Scientist: The starting design is a 67-residue minibinder against a DUF4180 domain-containing protein from Pseudonocardiaceae.

Target: MHTITESHGHRVLTVADDVALGGEDEAVDLIGLAFGEQADVVAVPAELVDERFYELRTRVAGDVVRKFAAYQIRLVVLGDLTGRLAASDSLRAFVYEANRGRDIWFLADRTELDERLRTARETLGRSR

Starting binder: SNALYELFGILFSLYQANPELYDKVLNSLIEEARRIVEEGGNPTQAEKDLYFFLEFLREFISRLRKR

Predicted starting complex, target first:
């Protein structure tokens, strides 16, 4: 299940249920859906992201992000990560740097995503 | 990237209409793209991107068929 919405010139595919992002296989599925829906942003609730993604030593996060970035589709993880960030210095550093870039964002909720998309430079995000 | 969205639509429509023809066409496109990238000696970035995209598409549809 997913929904498609518009936000400041971007089409956003939001995953609504099931385990949606476990690794590269699920990334293939979501990227294909994004192509089919003409979405350039894929938003995944934090609780639907596999635990191994958050364990950076597994390299799952890096592999997944590279696959999305190859097609200029932005991955967004939506939800409260406070506990995870308190427990892992490496994840905290990764999230800090990721949020300064364009390939993956870790944001609290849809309101924050909409604001980030409003202010984002459109040189890479314009798909239409 | 807009070109890849359009190519996706064309090939996915072919898959929906005639999966057997889709298989033949996609495999032929991948083999030609592979020759250009791996045997051509000086592939452009666009040629590499197309090859990776066609392999991605084959993988995506393969996973879709299994479900």
């Amino acid at each position: 299940m997913h929904t498609i919405t518009e936000s400041h010139g971007h089409r956003v595919l939001t995953v609504a249920d099931d385990v949606a992002l476990g690794g590269e296989d699920e990334a293939v599925d979501l990227i294909g859906l994004a192509f089919g829906e003409q979405a350039d942003v894929v938003a995944v609730p934090a609780e639907l992201v596999d635990e191994r993604f958050y364990e950076l030593r597994t390299r799952v996060a890096g592999d997944v992000v590279r696959k999305f970035a190859a097609y200029q589709i932005r991955l967004v993880v939506l939800g409260d990560l406070t506990g995870r960030l308190a427990a892992s210095d490496s994840l905290r550093a990764f999230v800090y740097e990721a949020n300064r870039g364009r390939d993956i964002w870790f944001l609290a909720d849809r309101t924050e995503l909409d604001e980030r998309l409003r202010t984002a430079r459109e040189t890479l995000g314009r798909s239409r | 990237s807009n070109a890849l969205y359009e190519l996706f639509g064309i090939l996915f429509s072919l898959y929906q209409a005639n999966p057997e023809l889709y298989d033949k066409v996609l495999n032929s496109l991948i083999e030609e793209a592979r020759r250009i990238v791996e045997e051509g000696g000086n592939p452009t970035q666009a040629e590499k991107d197309l090859y990776f995209f066609l392999e991605f598409l084959r993988e995506f549809i393969s996973r879709l068929r299994k479900r």

How does it sit?

Colleague: Its first and third helices lie against the target. The binder's Leu4, Tyr5, Phe8, Phe53 and Phe56 gather around the target's Phe35, while its Phe60 and Arg63 cover the stretch near the target's Val28 and Asp29. All the structures and outcomes here are computed, with no measured affinities behind them.

Scientist: In binder helix 3, Phe52 only grazes the target's Tyr71. What does Phe52→Met do?

Colleague: It is predicted to boost binding and is carried forward. Met52 rests against the target's Ala70 and Tyr71, although the binder's Leu4 loses touch with Tyr71. A flexible side chain probably fits this patch better than a rigid ring.

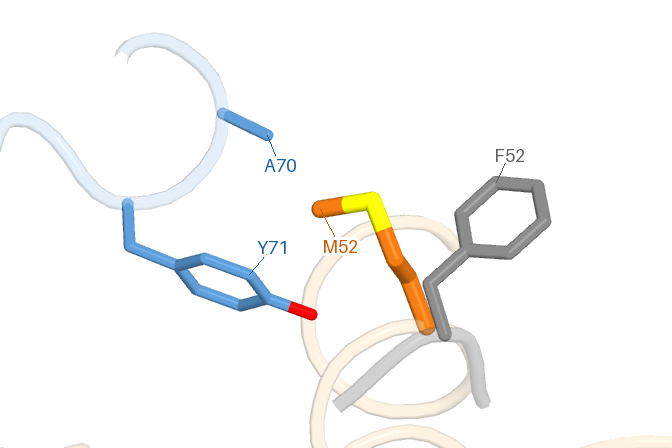
Phe52→Met is shown beside the target's Ala70 and Tyr71, with the old side chain gray, the new one orange and target residues blue. The close-ups each come from a single predicted structure, whose polar contacts are dashed; only those that persist from model to model count as bonds in the text.

Scientist: On the same helix, Arg63 lies against the target's Asp25 and Val28 and forms salt bridges with Asp25 and Asp29. What about Arg63→Lys?

Colleague: Predicted binding diminishes sharply, so arginine stays. Lysine keeps the Val28 contact and the Asp29 bridge but loses Asp25. Charge alone seems insufficient, and arginine's broad guanidinium group may be what spans these aspartates.

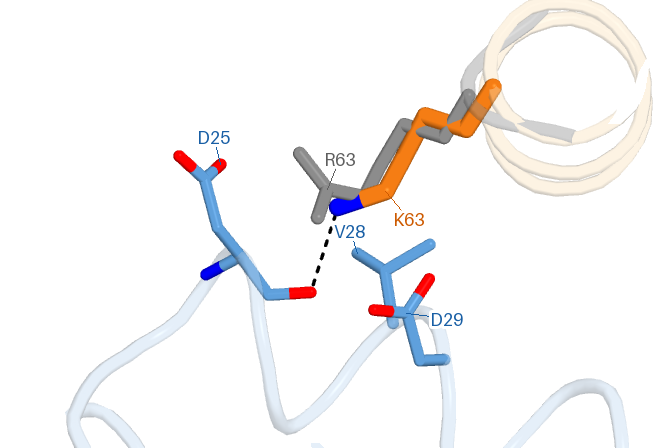
Arg63→Lys is shown with the target's Asp25, Val28 and Asp29.

Scientist: In binder helix 1, Tyr5 touches the target's Phe35, Gln38 and Ala39, and hydrogen-bonds to the Ala39 backbone. How does Tyr5→Ala fare?

Colleague: It is predicted to be strongly deleterious, and no reliable bound arrangement emerges. A methyl group presumably cannot replace either the ring's packing or the hydroxyl's bond.

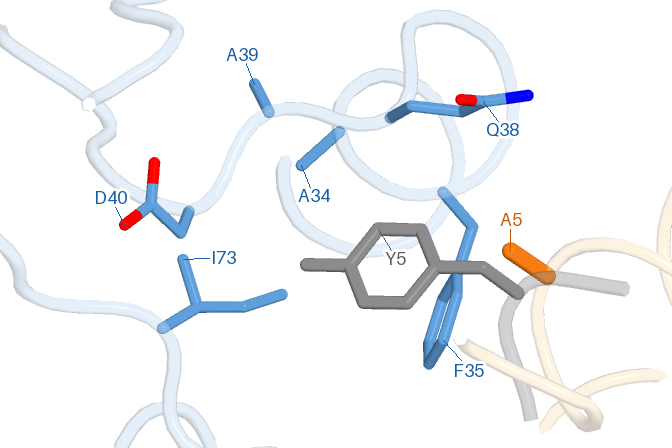
Tyr5→Ala appears near target residues including Phe35, Gln38 and Ala39.

Scientist: And Ser1→Thr/Phe8→Leu? Ser1, at the binder's tip, has no lasting contact, while Phe8 in helix 1 covers the target's Gly32, Phe35 and Gly36.

Colleague: Together they are predicted to diminish binding greatly, leaving the binder's placement uncertain. Glycines expose a flat helix surface that may suit a ring better than branched leucine, but this design does not separate the replacements.

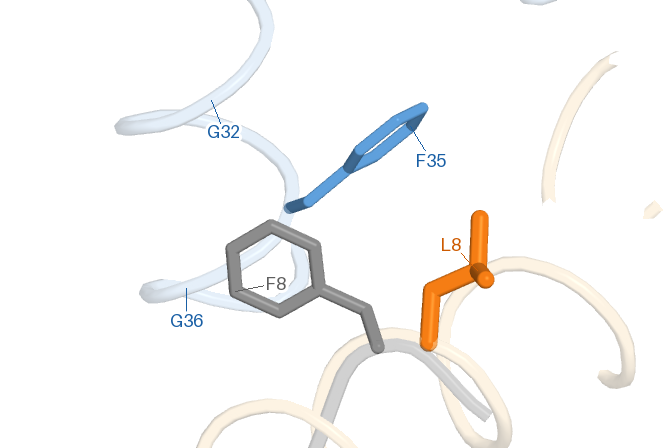
Phe8→Leu is shown against the target's Gly32, Phe35 and Gly36.

Scientist: Ser28, in binder helix 2, makes no stable contact with the target. Does Ser28→Ala matter?

Colleague: The prediction is neutral. Alanine also stays off the interface, which probably explains it. The best design so far still carries only Phe52→Met.

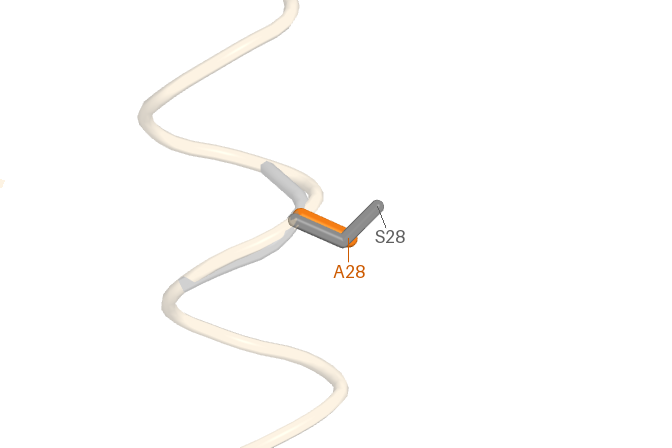
Ser28→Ala is shown with no target residue near enough to draw.

Scientist: What happens with Arg63→Ala, at the binder arginine that meets the target's Asp25, Val28 and Asp29?

Colleague: A large loss of binding is predicted, with no dependable picture of the complex. Alanine has neither charge nor reach, so losing the salt bridges is a likely cause.

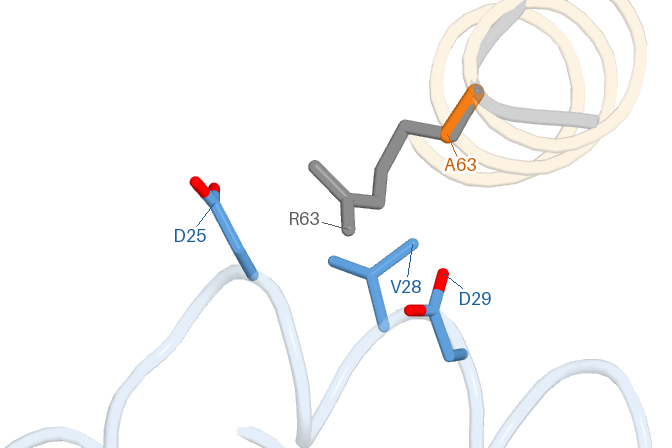
Arg63→Ala is laid onto the earlier design's pose beside the target's Asp25, Val28 and Asp29.

Scientist: Phe60, in binder helix 3, sits on the target's Val28, Asp29 and Gly32. What does Phe60→Gln give?

Colleague: That replacement is predicted to be highly deleterious, and the binder has no convincing placement. A flexible, polar amide probably covers this shallow surface poorly compared with an aromatic face.

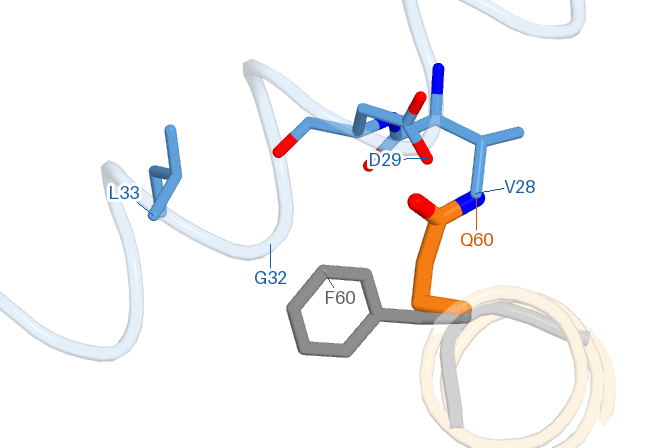
Phe60→Gln is overlaid on the earlier pose with the target's Val28, Asp29, Gly32 and Leu33.

Scientist: Consider Asn2→Asp/Phe53→Tyr. The binder's Asn2, in helix 1, has no regular partner, and its Phe53, in helix 3, contacts the target's Phe35 and Tyr71.

Colleague: The pair is predicted to diminish binding severely, and its contacts cannot be assigned with confidence. A hydroxyl may be costly among those rings, or the added negative charge may be unfavorable. Neither replacement can be blamed alone.

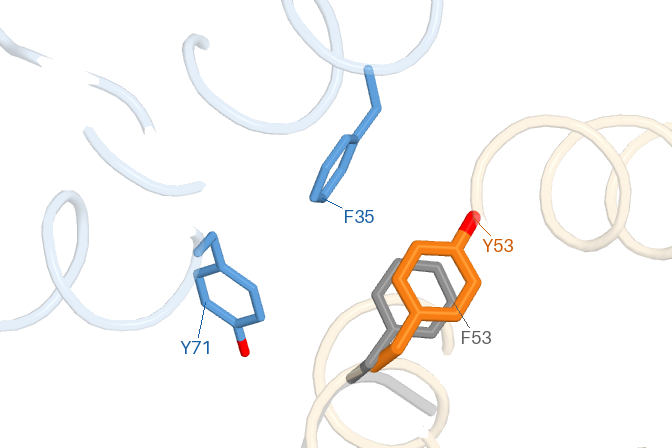
Phe53→Tyr appears with the target's Phe35 and Tyr71.

Scientist: Phe56, in binder helix 3, touches the target's Val28, Ile31, Gly32, Phe35 and Tyr71. How about Phe56→Gly?

Colleague: Modelled binding falls steeply, and no trustworthy pose remains. Removing the ring likely hollows out the middle of the interface, and glycine may also loosen the helix.

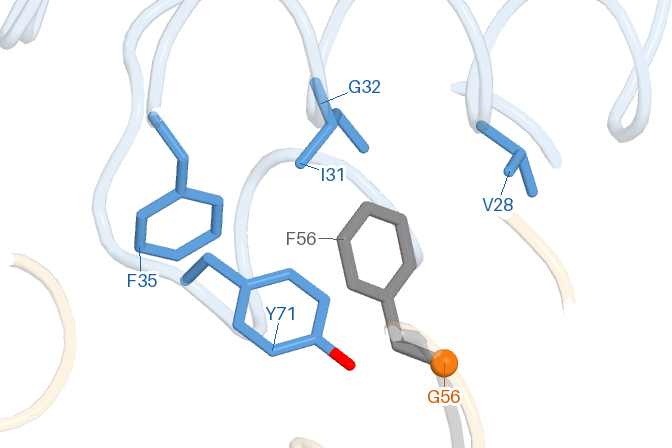
Phe56→Gly is laid onto the earlier pose among the target's Val28, Ile31, Gly32, Phe35 and Tyr71.

Scientist: Back at the binder ring over the target's Gly32, Phe35 and Gly36, what does Phe8→Tyr do?

Colleague: It is predicted to be neutral, so Phe8 stays. Tyrosine still lies against Phe35 and Gly36, and hydrogen-bonds to the Gly32 backbone. That bond may only repay the cost of taking the hydroxyl out of water.

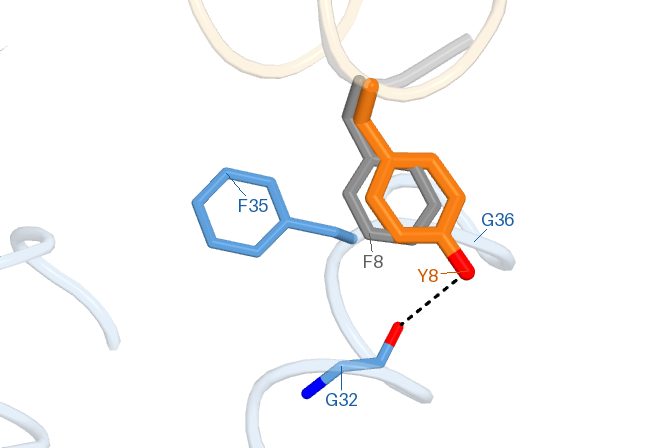
Phe8→Tyr is shown beside the target's Gly32, Phe35 and Gly36.

Scientist: And Tyr5→Phe, where the binder's tyrosine meets the target's Phe35 and Gln38 and bonds to the Ala39 backbone?

Colleague: That is predicted to be deleterious, though less so than alanine. Phenylalanine keeps Phe35 and Gln38 but loses both the packing and the hydrogen bond with Ala39. This suggests that ring and hydroxyl each contribute.

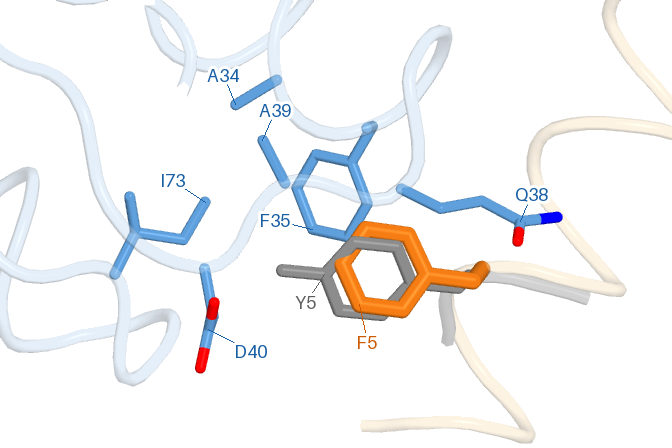
Tyr5→Phe appears with target residues including Phe35, Gln38 and Ala39.

Scientist: Ser1→Glu/Tyr5→Thr changes the binder's free tip and that same tyrosine on the target's Phe35, Gln38 and Ala39. What follows?

Colleague: Binding is predicted to diminish greatly, without a well-defined complex. Threonine has a hydroxyl but is probably too short to stand in for tyrosine. That fits the alanine result, although the glutamate could contribute too.

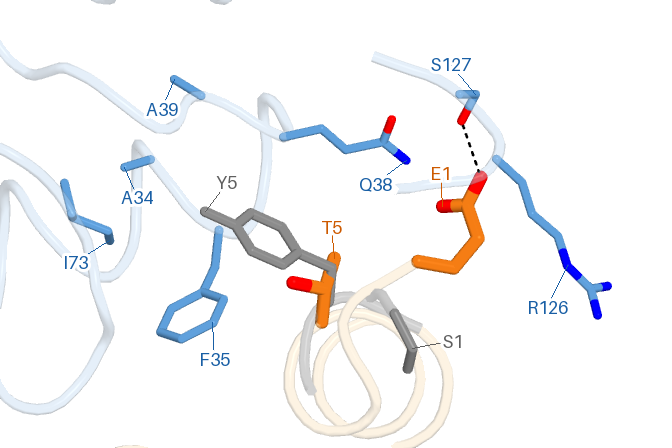
Ser1→Glu/Tyr5→Thr is shown with target residues including Phe35, Gln38, Ala39 and Arg126.

Scientist: What about Leu26→Ile/Phe60→Tyr? Leu26, in binder helix 2, is off the interface, while Phe60 rests on the target's Val28, Asp29 and Gly32.

Colleague: This design is predicted to be beneficial, and both replacements join Met52 in the best design so far. Tyr60 touches the same target residues as phenylalanine, and Ile26 has no lasting contact. The contacts do not explain the gain or show which replacement supplies it.

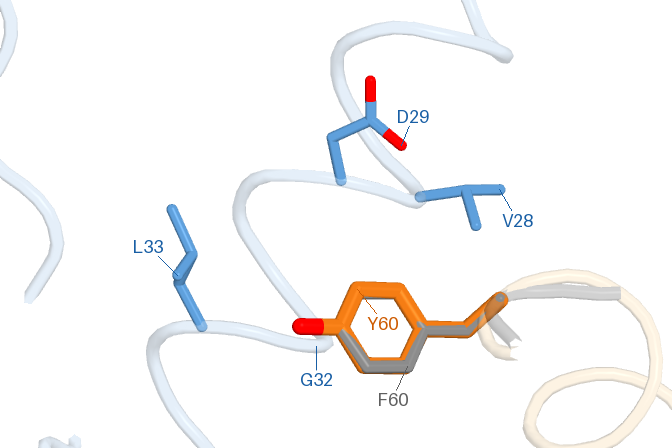
Phe60→Tyr is shown against the target's Val28, Asp29, Gly32 and Leu33.

Scientist: Leu21, also in binder helix 2, has no persistent target contact. How does Leu21→Glu compare?

Colleague: It is predicted to boost binding further and is kept alongside Ile26, Met52 and Tyr60. Glu21 does not engage the target either, so the interface offers no explanation. An effect on the binder's own fold or surface charge is possible.

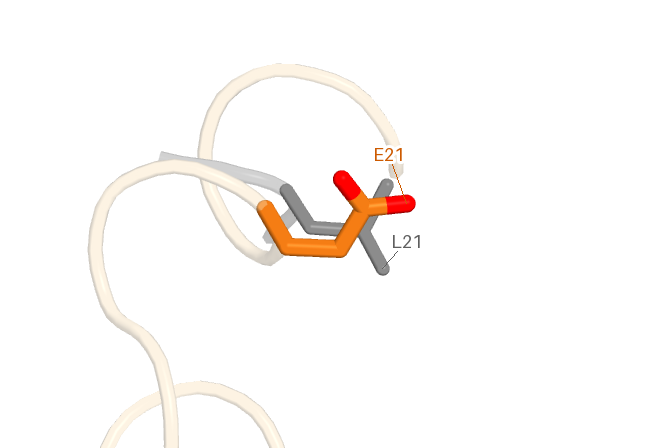
Leu21→Glu appears with no target residue close enough to draw.

Scientist: Near the start of binder helix 1, Asn2 has no steady partner on the target. What does Asn2→Tyr do?

Colleague: Predicted binding is essentially unchanged, so asparagine remains. The tyrosine finds no lasting contact, and its ring apparently has little to offer here.

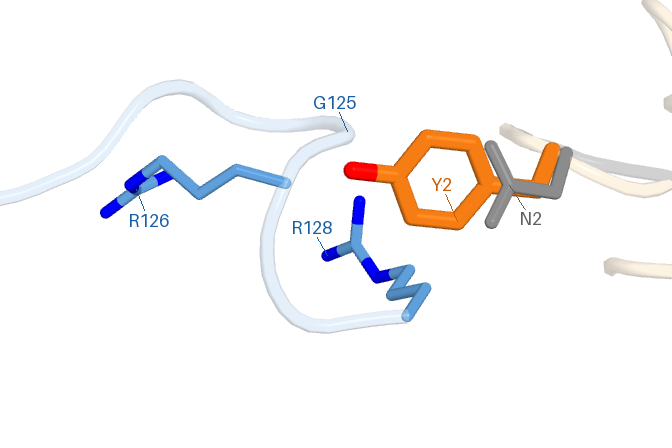
Asn2→Tyr is shown with the target's Gly125, Arg126 and Arg128.

Scientist: And Tyr5→Trp/Tyr60→Leu? The binder's Tyr5 meets the target's Phe35, Gln38 and Ala39, and its Tyr60 covers the target's Val28, Asp29 and Gly32.

Colleague: The combination is predicted to be strongly deleterious and gives no reliable pose. Tryptophan is bulkier and lacks tyrosine's hydroxyl, while leucine gives up the flat ring. Either or both could be responsible.

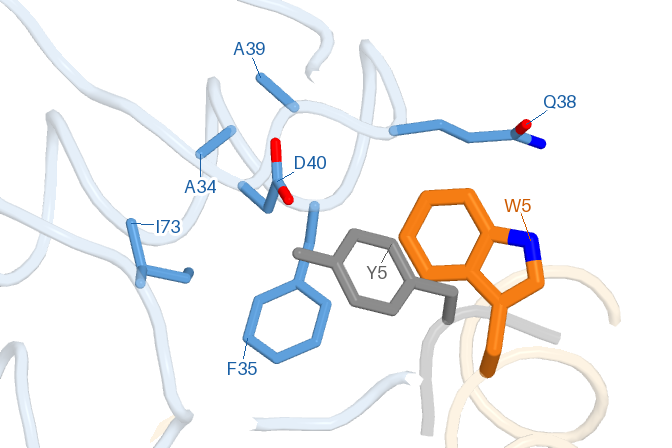
Tyr5→Trp is overlaid on the earlier pose near target residues including Phe35, Gln38 and Ala39.

Scientist: What does Ser1→Asn do at the binder's tip, where serine holds no stable contact?

Colleague: It is predicted to be neutral and is not kept. Asn1 just brushes the target's Gln72, probably too lightly to matter.

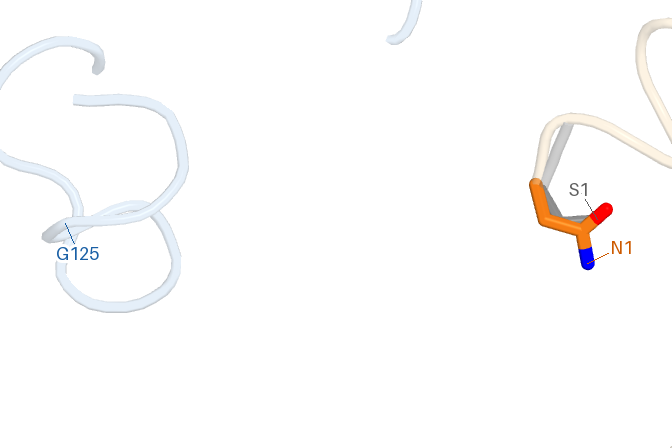
Ser1→Asn appears near the target's Gly125.

Scientist: And next door, at the binder's unengaged Asn2, how does Asn2→Gln fare?

Colleague: Predicted binding stays about level with the best design so far, so Asn2 is retained. Glutamine only skims the target's Arg128, which seems to add little.

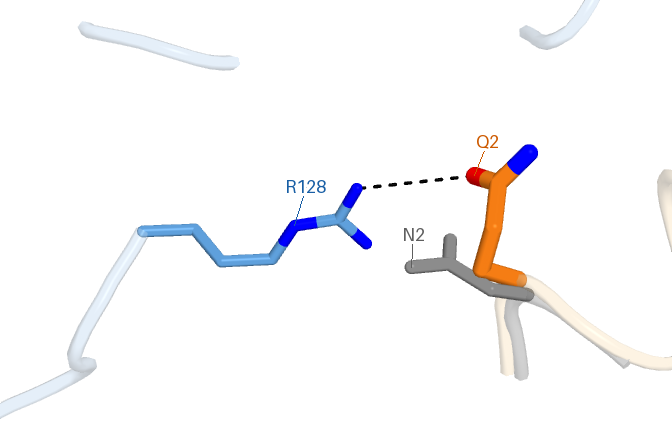
Asn2→Gln is shown beside the target's Arg128.

Scientist: Which design comes out best overall?

Colleague: The one carrying Leu21→Glu/Leu26→Ile/Phe52→Met/Phe60→Tyr, which is predicted to bind far better than the start. Its interface is modelled with confidence and includes a backbone hydrogen bond between the binder's Met52 and the target's Tyr71.

Its sequence is: SNALYELFGILFSLYQANPEEYDKVINSLIEEARRIVEEGGNPTQAEKDLYMFLEFLREYISRLRKR

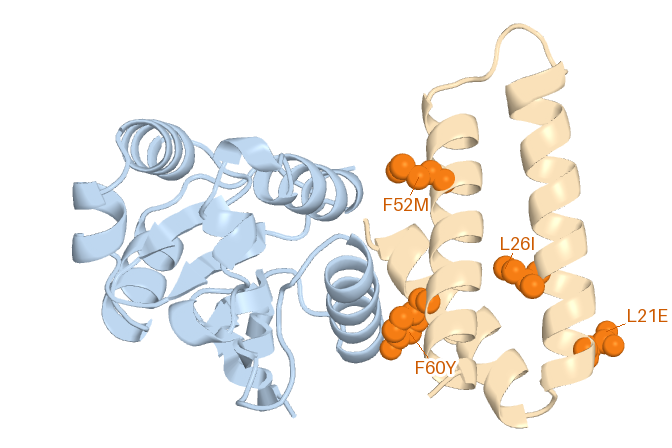
The whole complex shows the target in pale blue and the binder in pale orange, with side chains that differ from the start as orange spheres.

Scientist: So what does this target want from a binder?

Colleague: The predictions favor aromatic side chains over the target helix that carries Val28, Gly32, Phe35 and Gly36. On the binder, that means phenylalanine at 56 and phenylalanine or tyrosine at 8 and 60, with Phe53 best left in place. Position 5 favors tyrosine, whose hydroxyl can reach the target's Ala39 backbone. Position 63 favors arginine to span the target's Asp25 and Asp29, and position 52 favors methionine over phenylalanine against the target's Ala70 and Tyr71.

Away from the interface, the predictions favor the binder's Glu21, while Ile26 is supported only together with Tyr60. The single replacements at binder positions 1, 2 and 28 make little difference. The changes to avoid are trading the interface rings for small or nonaromatic side chains, removing the Tyr5 hydroxyl, and shortening Arg63, even when its charge is kept.